# Designing a minibinder for a Bacteroides DUF1573 domain-containing protein

The target, a DUF1573 domain-containing protein from Bacteroides: MQNTKTSDICFTDTLHNFGTIPLSQPIDSFDFKFTNCGQKKLVILGVEVSCRCTKVYYSHAPIEPDKESFIRVIYDARGHQPEYFNKSIKVISNAKKDIVTLKISGNLQ

The starting minibinder: DQFLLLLWYLWTFGIRFFSDSRDSKKSRRMRRAIAMLRRMLESGEYSAEVLEILLDYLEELKNAQ

Predicted starting complex, target first:
Amino acid sequence: MQNTKTSDICFTDTLHNFGTIPLSQPIDSFDFKFTNCGQKKLVILGVEVSCRCTKVYYSHAPIEPDKESFIRVIYDARGHQPEYFNKSIKVISNAKKDIVTLKISGNLQ
Amino acid sequence: DQFLLLLWYLWTFGIRFFSDSRDSKKSRRMRRAIAMLRRMLESGEYSAEVLEILLDYLEELKNAQ
Repeated sequence: MQNTKTSDICFTDTLHNFGTIPLSQPIDSFDFKFTNCGQKKLVILGVEVSCRCTKVYYSHAPIEPDKESFIRVIYDARGHQPEYFNKSIKVISNAKKDIVTLKISGNLQ
Repeated sequence: DQFLLLLWYLWTFGIRFFSDSRDSKKSRRMRRAIAMLRRMLESGEYSAEVLEILLDYLEELKNAQ
């Protein structure tokens, strides 16, 4: 007898490069898509960001097995100087793989 | 209110577990889960179903080898 039921989180991509973002419009966004690839309901418990310039949105409702959702990440660098950036977002859930690190990068100029 | 008492229990359990734990990985997961519970309660953005799922997760962590 095996197979303790668990929830699990499977991201399509965990890295996103925005390329060049112009200083005149220093805002861009990307949705990191994922599925509940486990057998129990998945709940995103929260996120941890490395920069206030990174805003994150996600569903607070349970995600059923085999259903899809996303983590929406908005990079907002209004008032920043030109820079190459690399920011991380830790996604925390009740999944077996309980912490997944997403990364966004680009060149603000 | 049973819900508030449970939250108080989780708060105190987290503090006690934090000071006593010798399994750093298990302890870190427990601390993160309790911190996320705190944030959900402070924000007011949660449902009873979500809370029950979180409590089940915490119980699984407590019982893990």

All structures and binding effects here are inferred by computation rather than observed.

## Helix 3 and its neighbors

Would the E45I/Y57I variant be a stronger or a weaker candidate for binding the target? Weaker, the prediction suggests. The binder's E45, in a loop, has no steady contact, while its Y57 lies against the target's L45 and N94 and hydrogen-bonds to D98. Isoleucine lacks both the ring and the hydroxyl, which may matter, but the variant cannot be placed reliably.

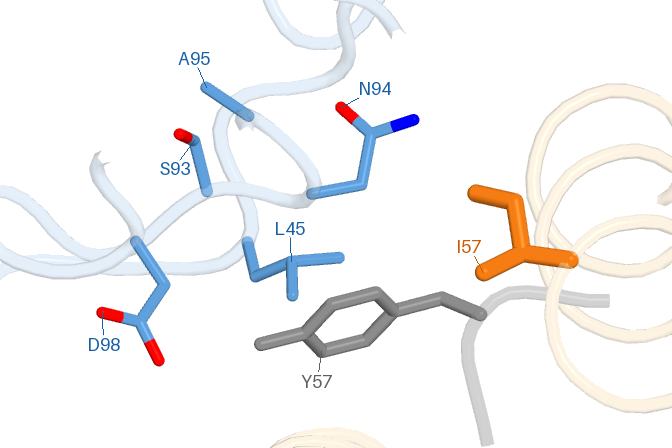
Y57I near the target's L45, N94 and D98, with the old side chain gray, the new one orange and target residues blue. The close-ups each come from a single predicted structure, whose polar contacts are dashed; the text counts only contacts that most of the models share.

Does L55A sacrifice binding strength? No, predicted strength improves, and the edit is kept. Neither leucine nor alanine at this helix 3 position steadily touches the target, so contacts do not explain the gain.

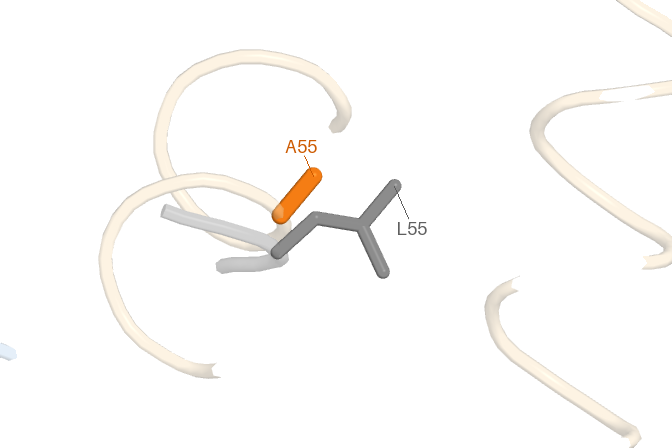
L55A, with no target residue close enough to draw.

Does A33Q/I53L/Y57N weaken or strengthen the binder's grip? It weakens the predicted grip greatly, leaving no dependable pose. In the best design so far, the binder's A33 makes no steady contact, I53 rests on the target's K41, V43 and P62, and Y57 on N94. Reshaping two contacting side chains at once may spoil the fit.

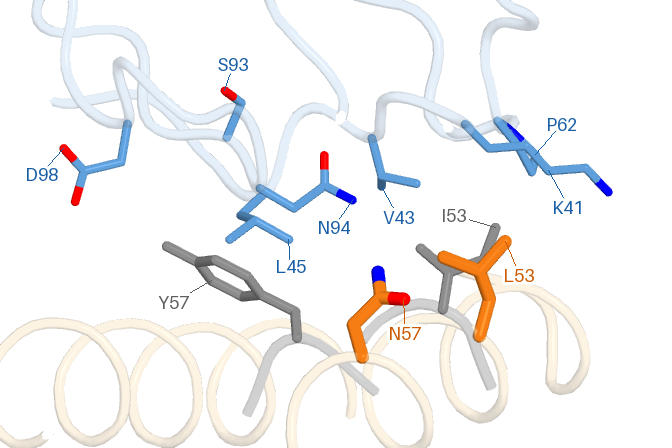
I53L and Y57N near the target's K41, V43, P62 and N94.

Does R32F/I53L/L54M/Y57E leave the target bound more firmly than the best design so far does? No, less firmly in the model. The binder's F32 keeps the target's I92 but loses I99 and the salt bridge to E48. L53 retains only K41, suggesting that leucine's branching fits poorly, and R29 lets go of the target's D98. The gains, including M54 reaching the target's V43 and N94 and E57 hydrogen-bonding to N94, apparently fall short.

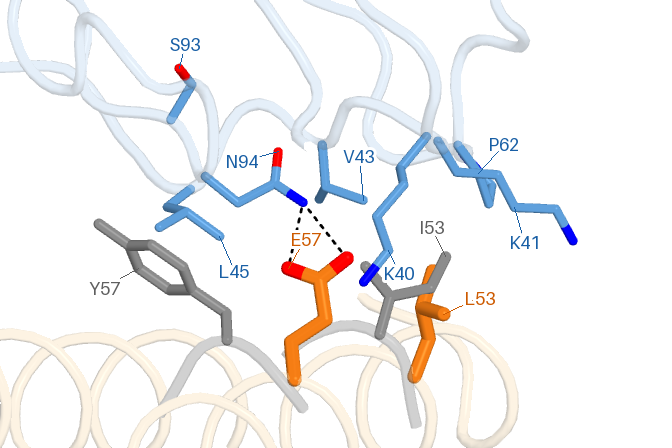
I53L and Y57E beside the target's K41, V43, P62 and N94.

## Helix 2 and the target's strands

Good or bad for binding: M36Q/E45P? Bad, by prediction, and the pose becomes uncertain. The binder's M36 covers a nonpolar patch formed by the target's L45, G46 and I92, where a polar amide is probably less welcome. The binder's E45 only grazes the target's H60, but proline could also distort its loop.

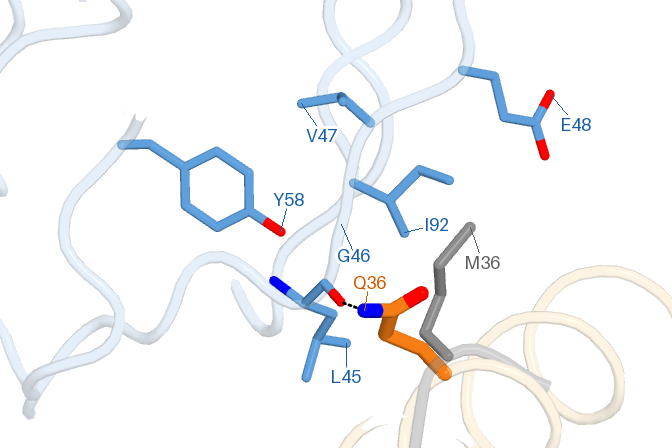
M36Q near the target's L45, G46 and I92.

Is M36T/E45Y/L54N/Y57Q a stronger or a weaker candidate? Far weaker, it is predicted, with no trustworthy placement. Besides the loop edit, polar residues replace the binder's M36 and L54, both on the target's L45, and Y57, on N94. Losing so much hydrophobic surface is a plausible cause.

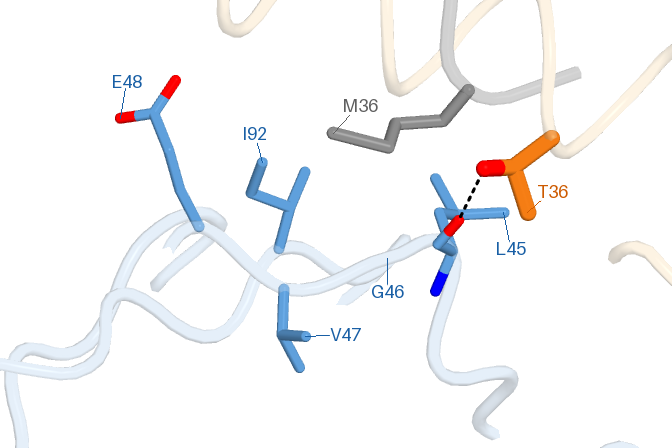
M36T near the target's L45, G46 and I92.

Does W8I/R32N/M36F cost binding strength? No, computed strength improves greatly, and all three edits carry forward. The binder's F36 touches only L45 of the patch methionine covered, N32 keeps I92 while giving up E48 and I99, and position 8 stays out of contact. The binder's R28 now lies on the target's I99, and R39 hydrogen-bonds to the L45 backbone. A rigid ring may seat helix 2 better, though no edit can be credited alone.

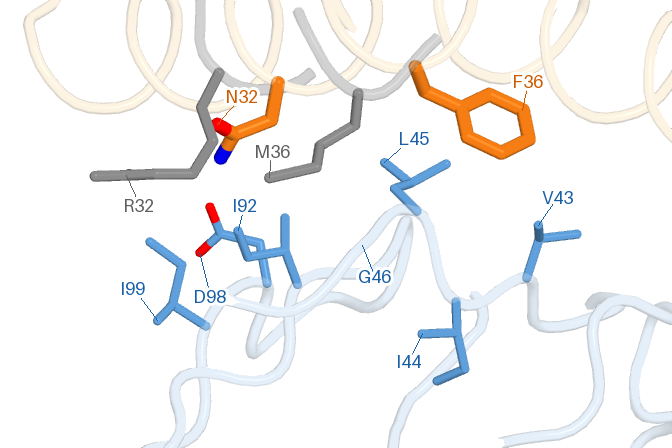
R32N and M36F facing the target's L45, G46 and I92.

Would R29Y/F36M loosen or tighten the grip? The modelled grip loosens greatly, and the binder shifts. Its R29 has a salt bridge to the target's D98 and a hydrogen bond to the K96 backbone; uncharged tyrosine moves instead to E48, K90 and I99. M36 only brushes the target's L45, and the binder's R28, N32 and R39 lose their contacts.

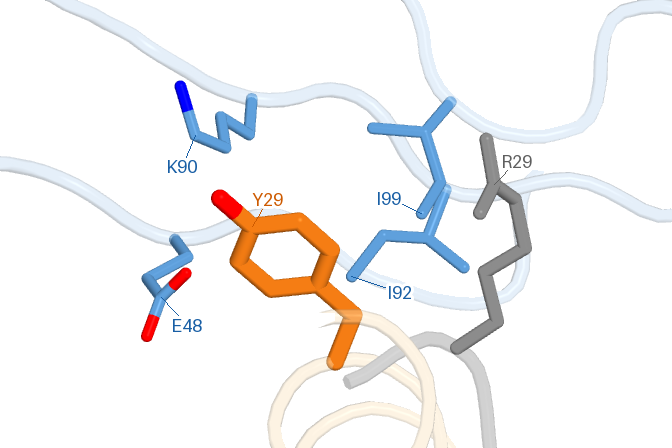
R29Y near the target's E48, K90 and I99, with the old binder laid onto the new pose.

## Helix 3 and the target's loops

Is the target held more firmly with E49Q/V50I/Y57F? No, about as firmly in the prediction, so the edits are dropped. The binder's Q49 loses a salt bridge to the target's K41 but also the like-charge pairing with E64. I50 stays on P62 and F57 on N94, suggesting that the tyrosine hydroxyl is dispensable. The binder's R29 loses its D98 salt bridge and switches backbone partners.

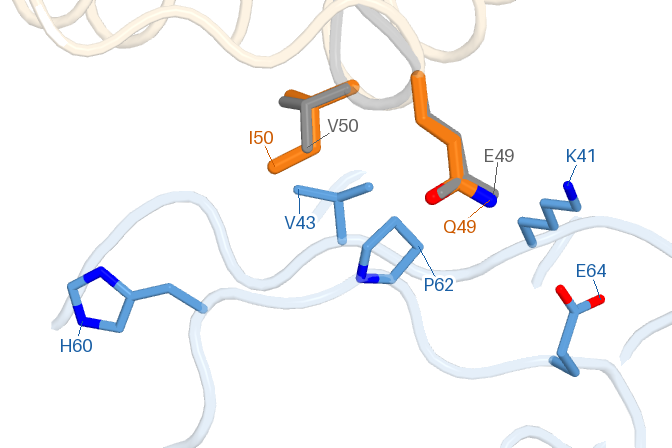
E49Q and V50I near the target's K41, P62 and E64.

Is F17I/E49A/I53V/K62H good or bad for binding? Good, as computed, and it becomes the best design so far. The binder's A49 still touches the target's P62, giving up both attraction to K41 and repulsion from E64. V53, β-branched like isoleucine, preserves the contacts with K41, V43 and P62. Binder positions 17 and 62 make no steady contact. Small side chains may suit this surface, though contacts show no clear source for the gain.

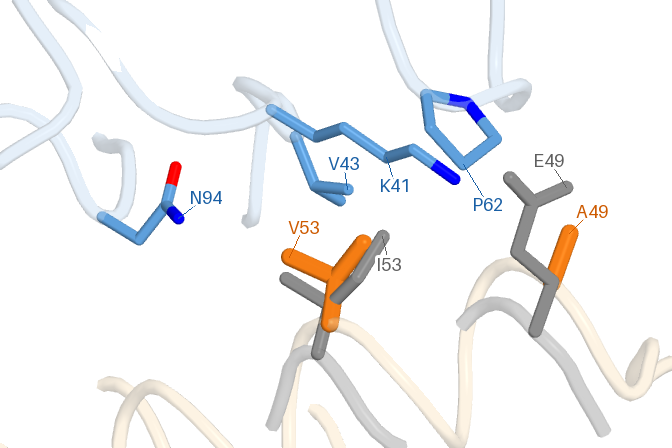
I53V and E49A beside the target's K41, V43 and P62.

Would Y57M make a stronger or a weaker candidate? Weaker, the model indicates. Methionine keeps the target's N94 and adds L45, yet the binder's R29 loses D98 and trades the K96 backbone for that of N94. This single edit suggests that a flat ring at 57 helps position the binder better than a flexible chain does.

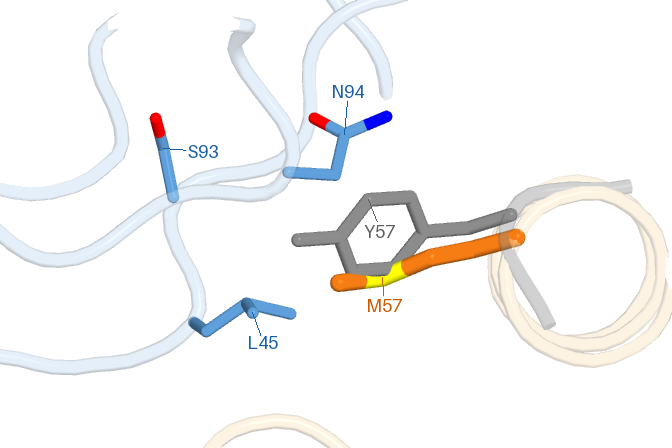
Y57M beside the target's L45 and N94.

## Around the target's K40 and L45

Does R39I/V53L/L54E give up binding strength? Yes, a great deal of predicted strength, and no reliable pose remains. Isoleucine's side chain cannot replace the hydrogen bond from the binder's R39 to the target's L45 backbone. Glutamate puts a charge where the binder's L54 meets that same leucine, and L53 changes the shape facing the target's K41, V43 and P62. Any of these could hurt.

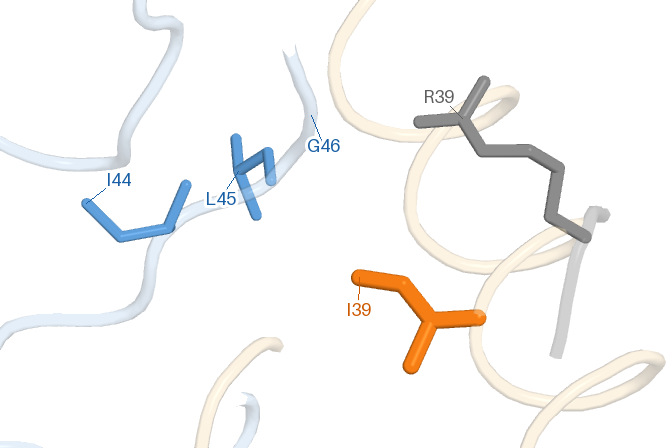
R39I near the target's I44, L45 and G46, with the variant laid onto the earlier design's pose.

Does R39I/E60K weaken or strengthen the hold? It sharply weakens the computed hold, and the binder's position is unclear. Besides removing R39's hydrogen bond, it reverses the charge of the binder's E60, turning a salt bridge with the target's K40 into probable repulsion.

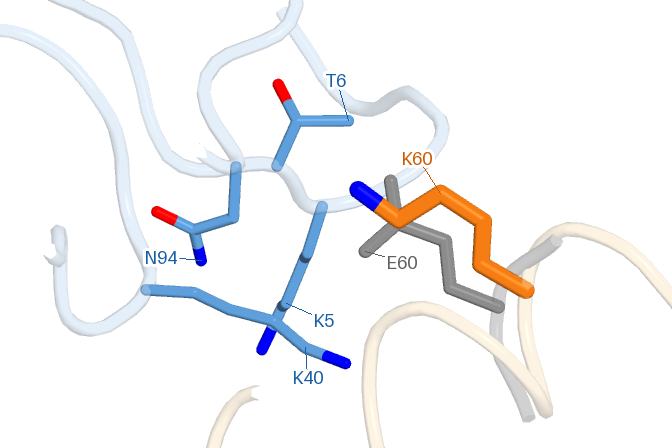
E60K near the target's K5, T6 and K40.

## The margins of the interface

Does M30A/A48R leave the target more firmly bound? Yes, more firmly by prediction, and both edits are kept. Neither binder position, on helices 2 and 3 respectively, steadily touches the target before or after, so contacts offer no explanation.

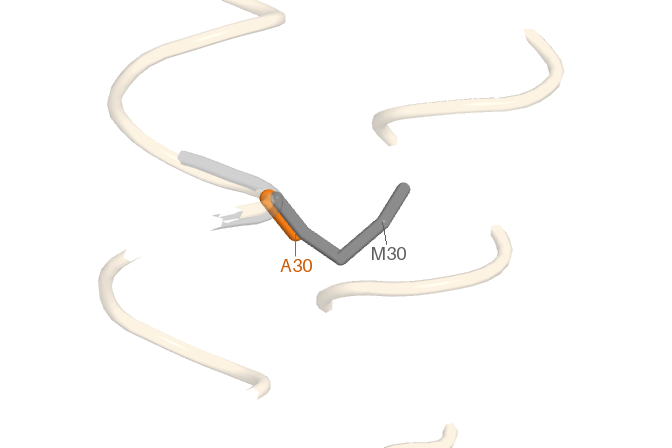
M30A, with no target residue near enough to draw.

Good or bad for binding: S19R/D20K? Neither, as modelled, and the pair is not adopted. It adds positive charge to the binder's helix 1, but at positions with no steady target contact either way.

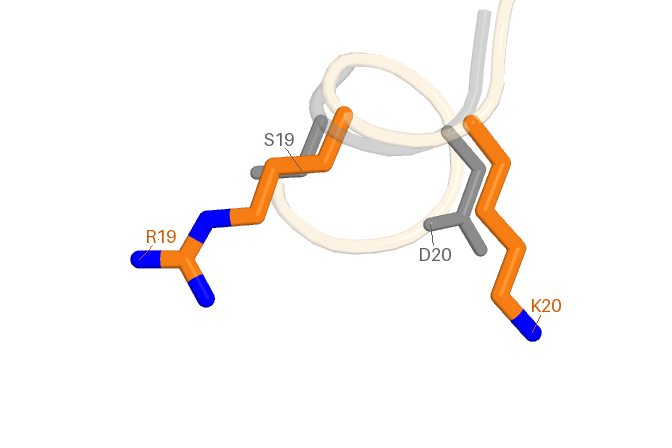
S19R and D20K, with no target residue close enough to show.

Is E60D a stronger or a weaker candidate? Neither; it is predicted to be about equivalent, and glutamate stays. The shorter aspartate still forms the salt bridge with the target's K40, so charge seems to matter more than length.

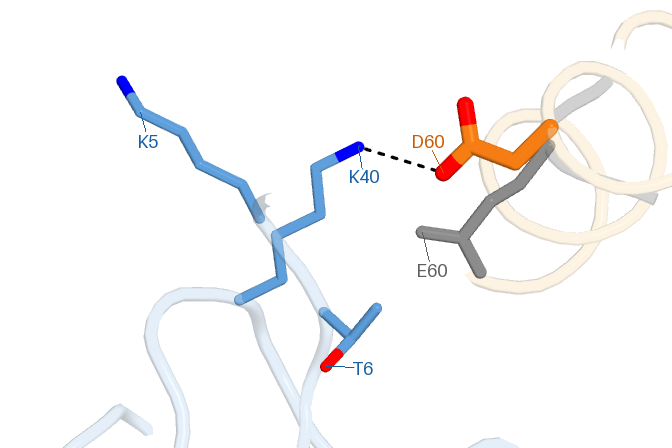
E60D beside the target's K40.

Does S19R alone sacrifice strength? No, expected strength is essentially preserved, and the edit is set aside. Like the serine it replaces, this binder arginine finds no steady partner on the target.

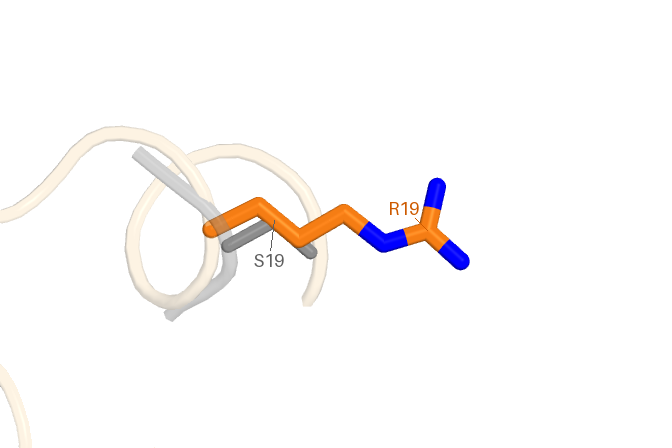
S19R, with no target residue near enough to show.

## Across helices 2 and 3

Does V50H/Y57L weaken or strengthen the grip? It greatly weakens the predicted grip. The binder's H50 still meets the target's P62, but L57 merely skims L45 and N94. The pose moves, and the binder's R29 and R39 lose their hydrogen bonds to the target's K96 and L45 backbones, though R39 finds I44 instead. Extra bulk at 50 or the missing ring at 57 could be responsible.

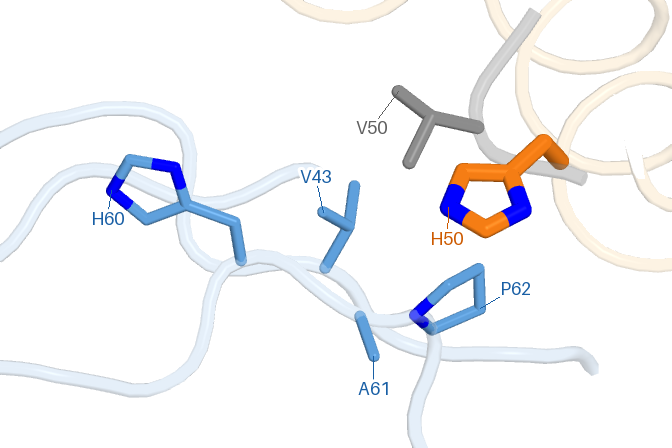
V50H near the target's V43, H60 and P62.

Would R28K/N32Q/F36M/E60R hold the target more firmly than the best design so far? No, far less firmly in the model, and in a displaced pose. The binder's K28 leaves the target's D98 and I99 for E48, while R60 abandons K40 for D98 and the N94 and A95 backbones. Q32 adds the target's G46 and M36 adds V43, but the binder's A49 loses P62 and V53 loses K41. The new contacts seem to come at the expense of the earlier arrangement.

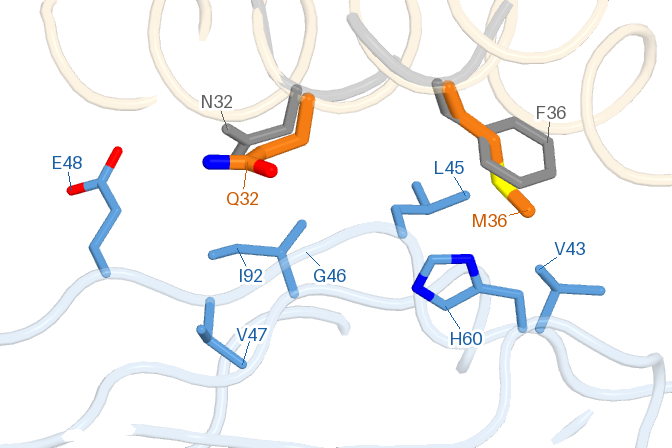
N32Q and F36M near the target's V43, L45, G46 and I92, with the old binder laid onto the new pose.

## What the target wants

The best design overall carries W8I/F17I/M30A/R32N/M36F/A48R/E49A/I53V/L55A/K62H. It is predicted to bind far better than the start, with a confidently modelled interface.

Its sequence: DQFLLLLIYLWTFGIRIFSDSRDSKKSRRARNAIAFLRRMLESGEYSRAVLEVLADYLEELHNAQ

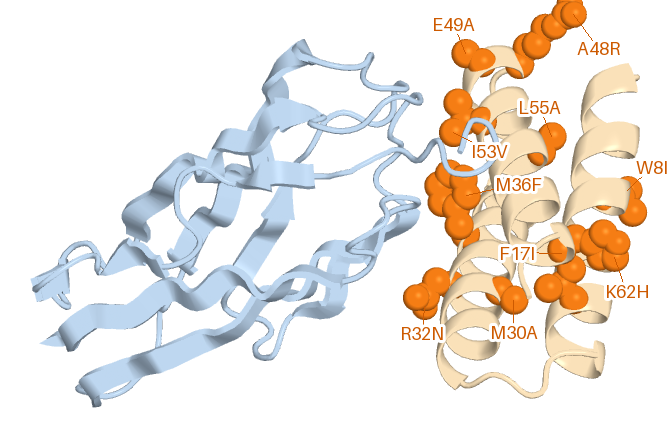
The final complex, with the target pale blue, the binder pale orange and side chains that differ from the start as orange spheres.

The predictions favor hydrophobic cover for the target's L45, supplied by the binder's F36 and L54, with N32 against I92. They favor compact nonpolar residues at binder positions 49, 50 and 53 around the target's P62, and an aromatic ring at 57 against N94.

Charged residues frame this core. The binder's R28 and R29 pair with the target's D98, R29 and R39 hydrogen-bond to its backbone at K96 and L45, and acids at binder positions 56 and 60 meet K40.

The predictions argue against methionine at binder position 57. Less certainly, because these edits come in combinations, they disfavor other nonaromatic residues there, polar residues at 36 or 54, a return to M36, leucine at 53, positive charge at 60, and losing R29 or R39. Positions away from the target are also worth testing, since some edits there improve predicted binding without touching it.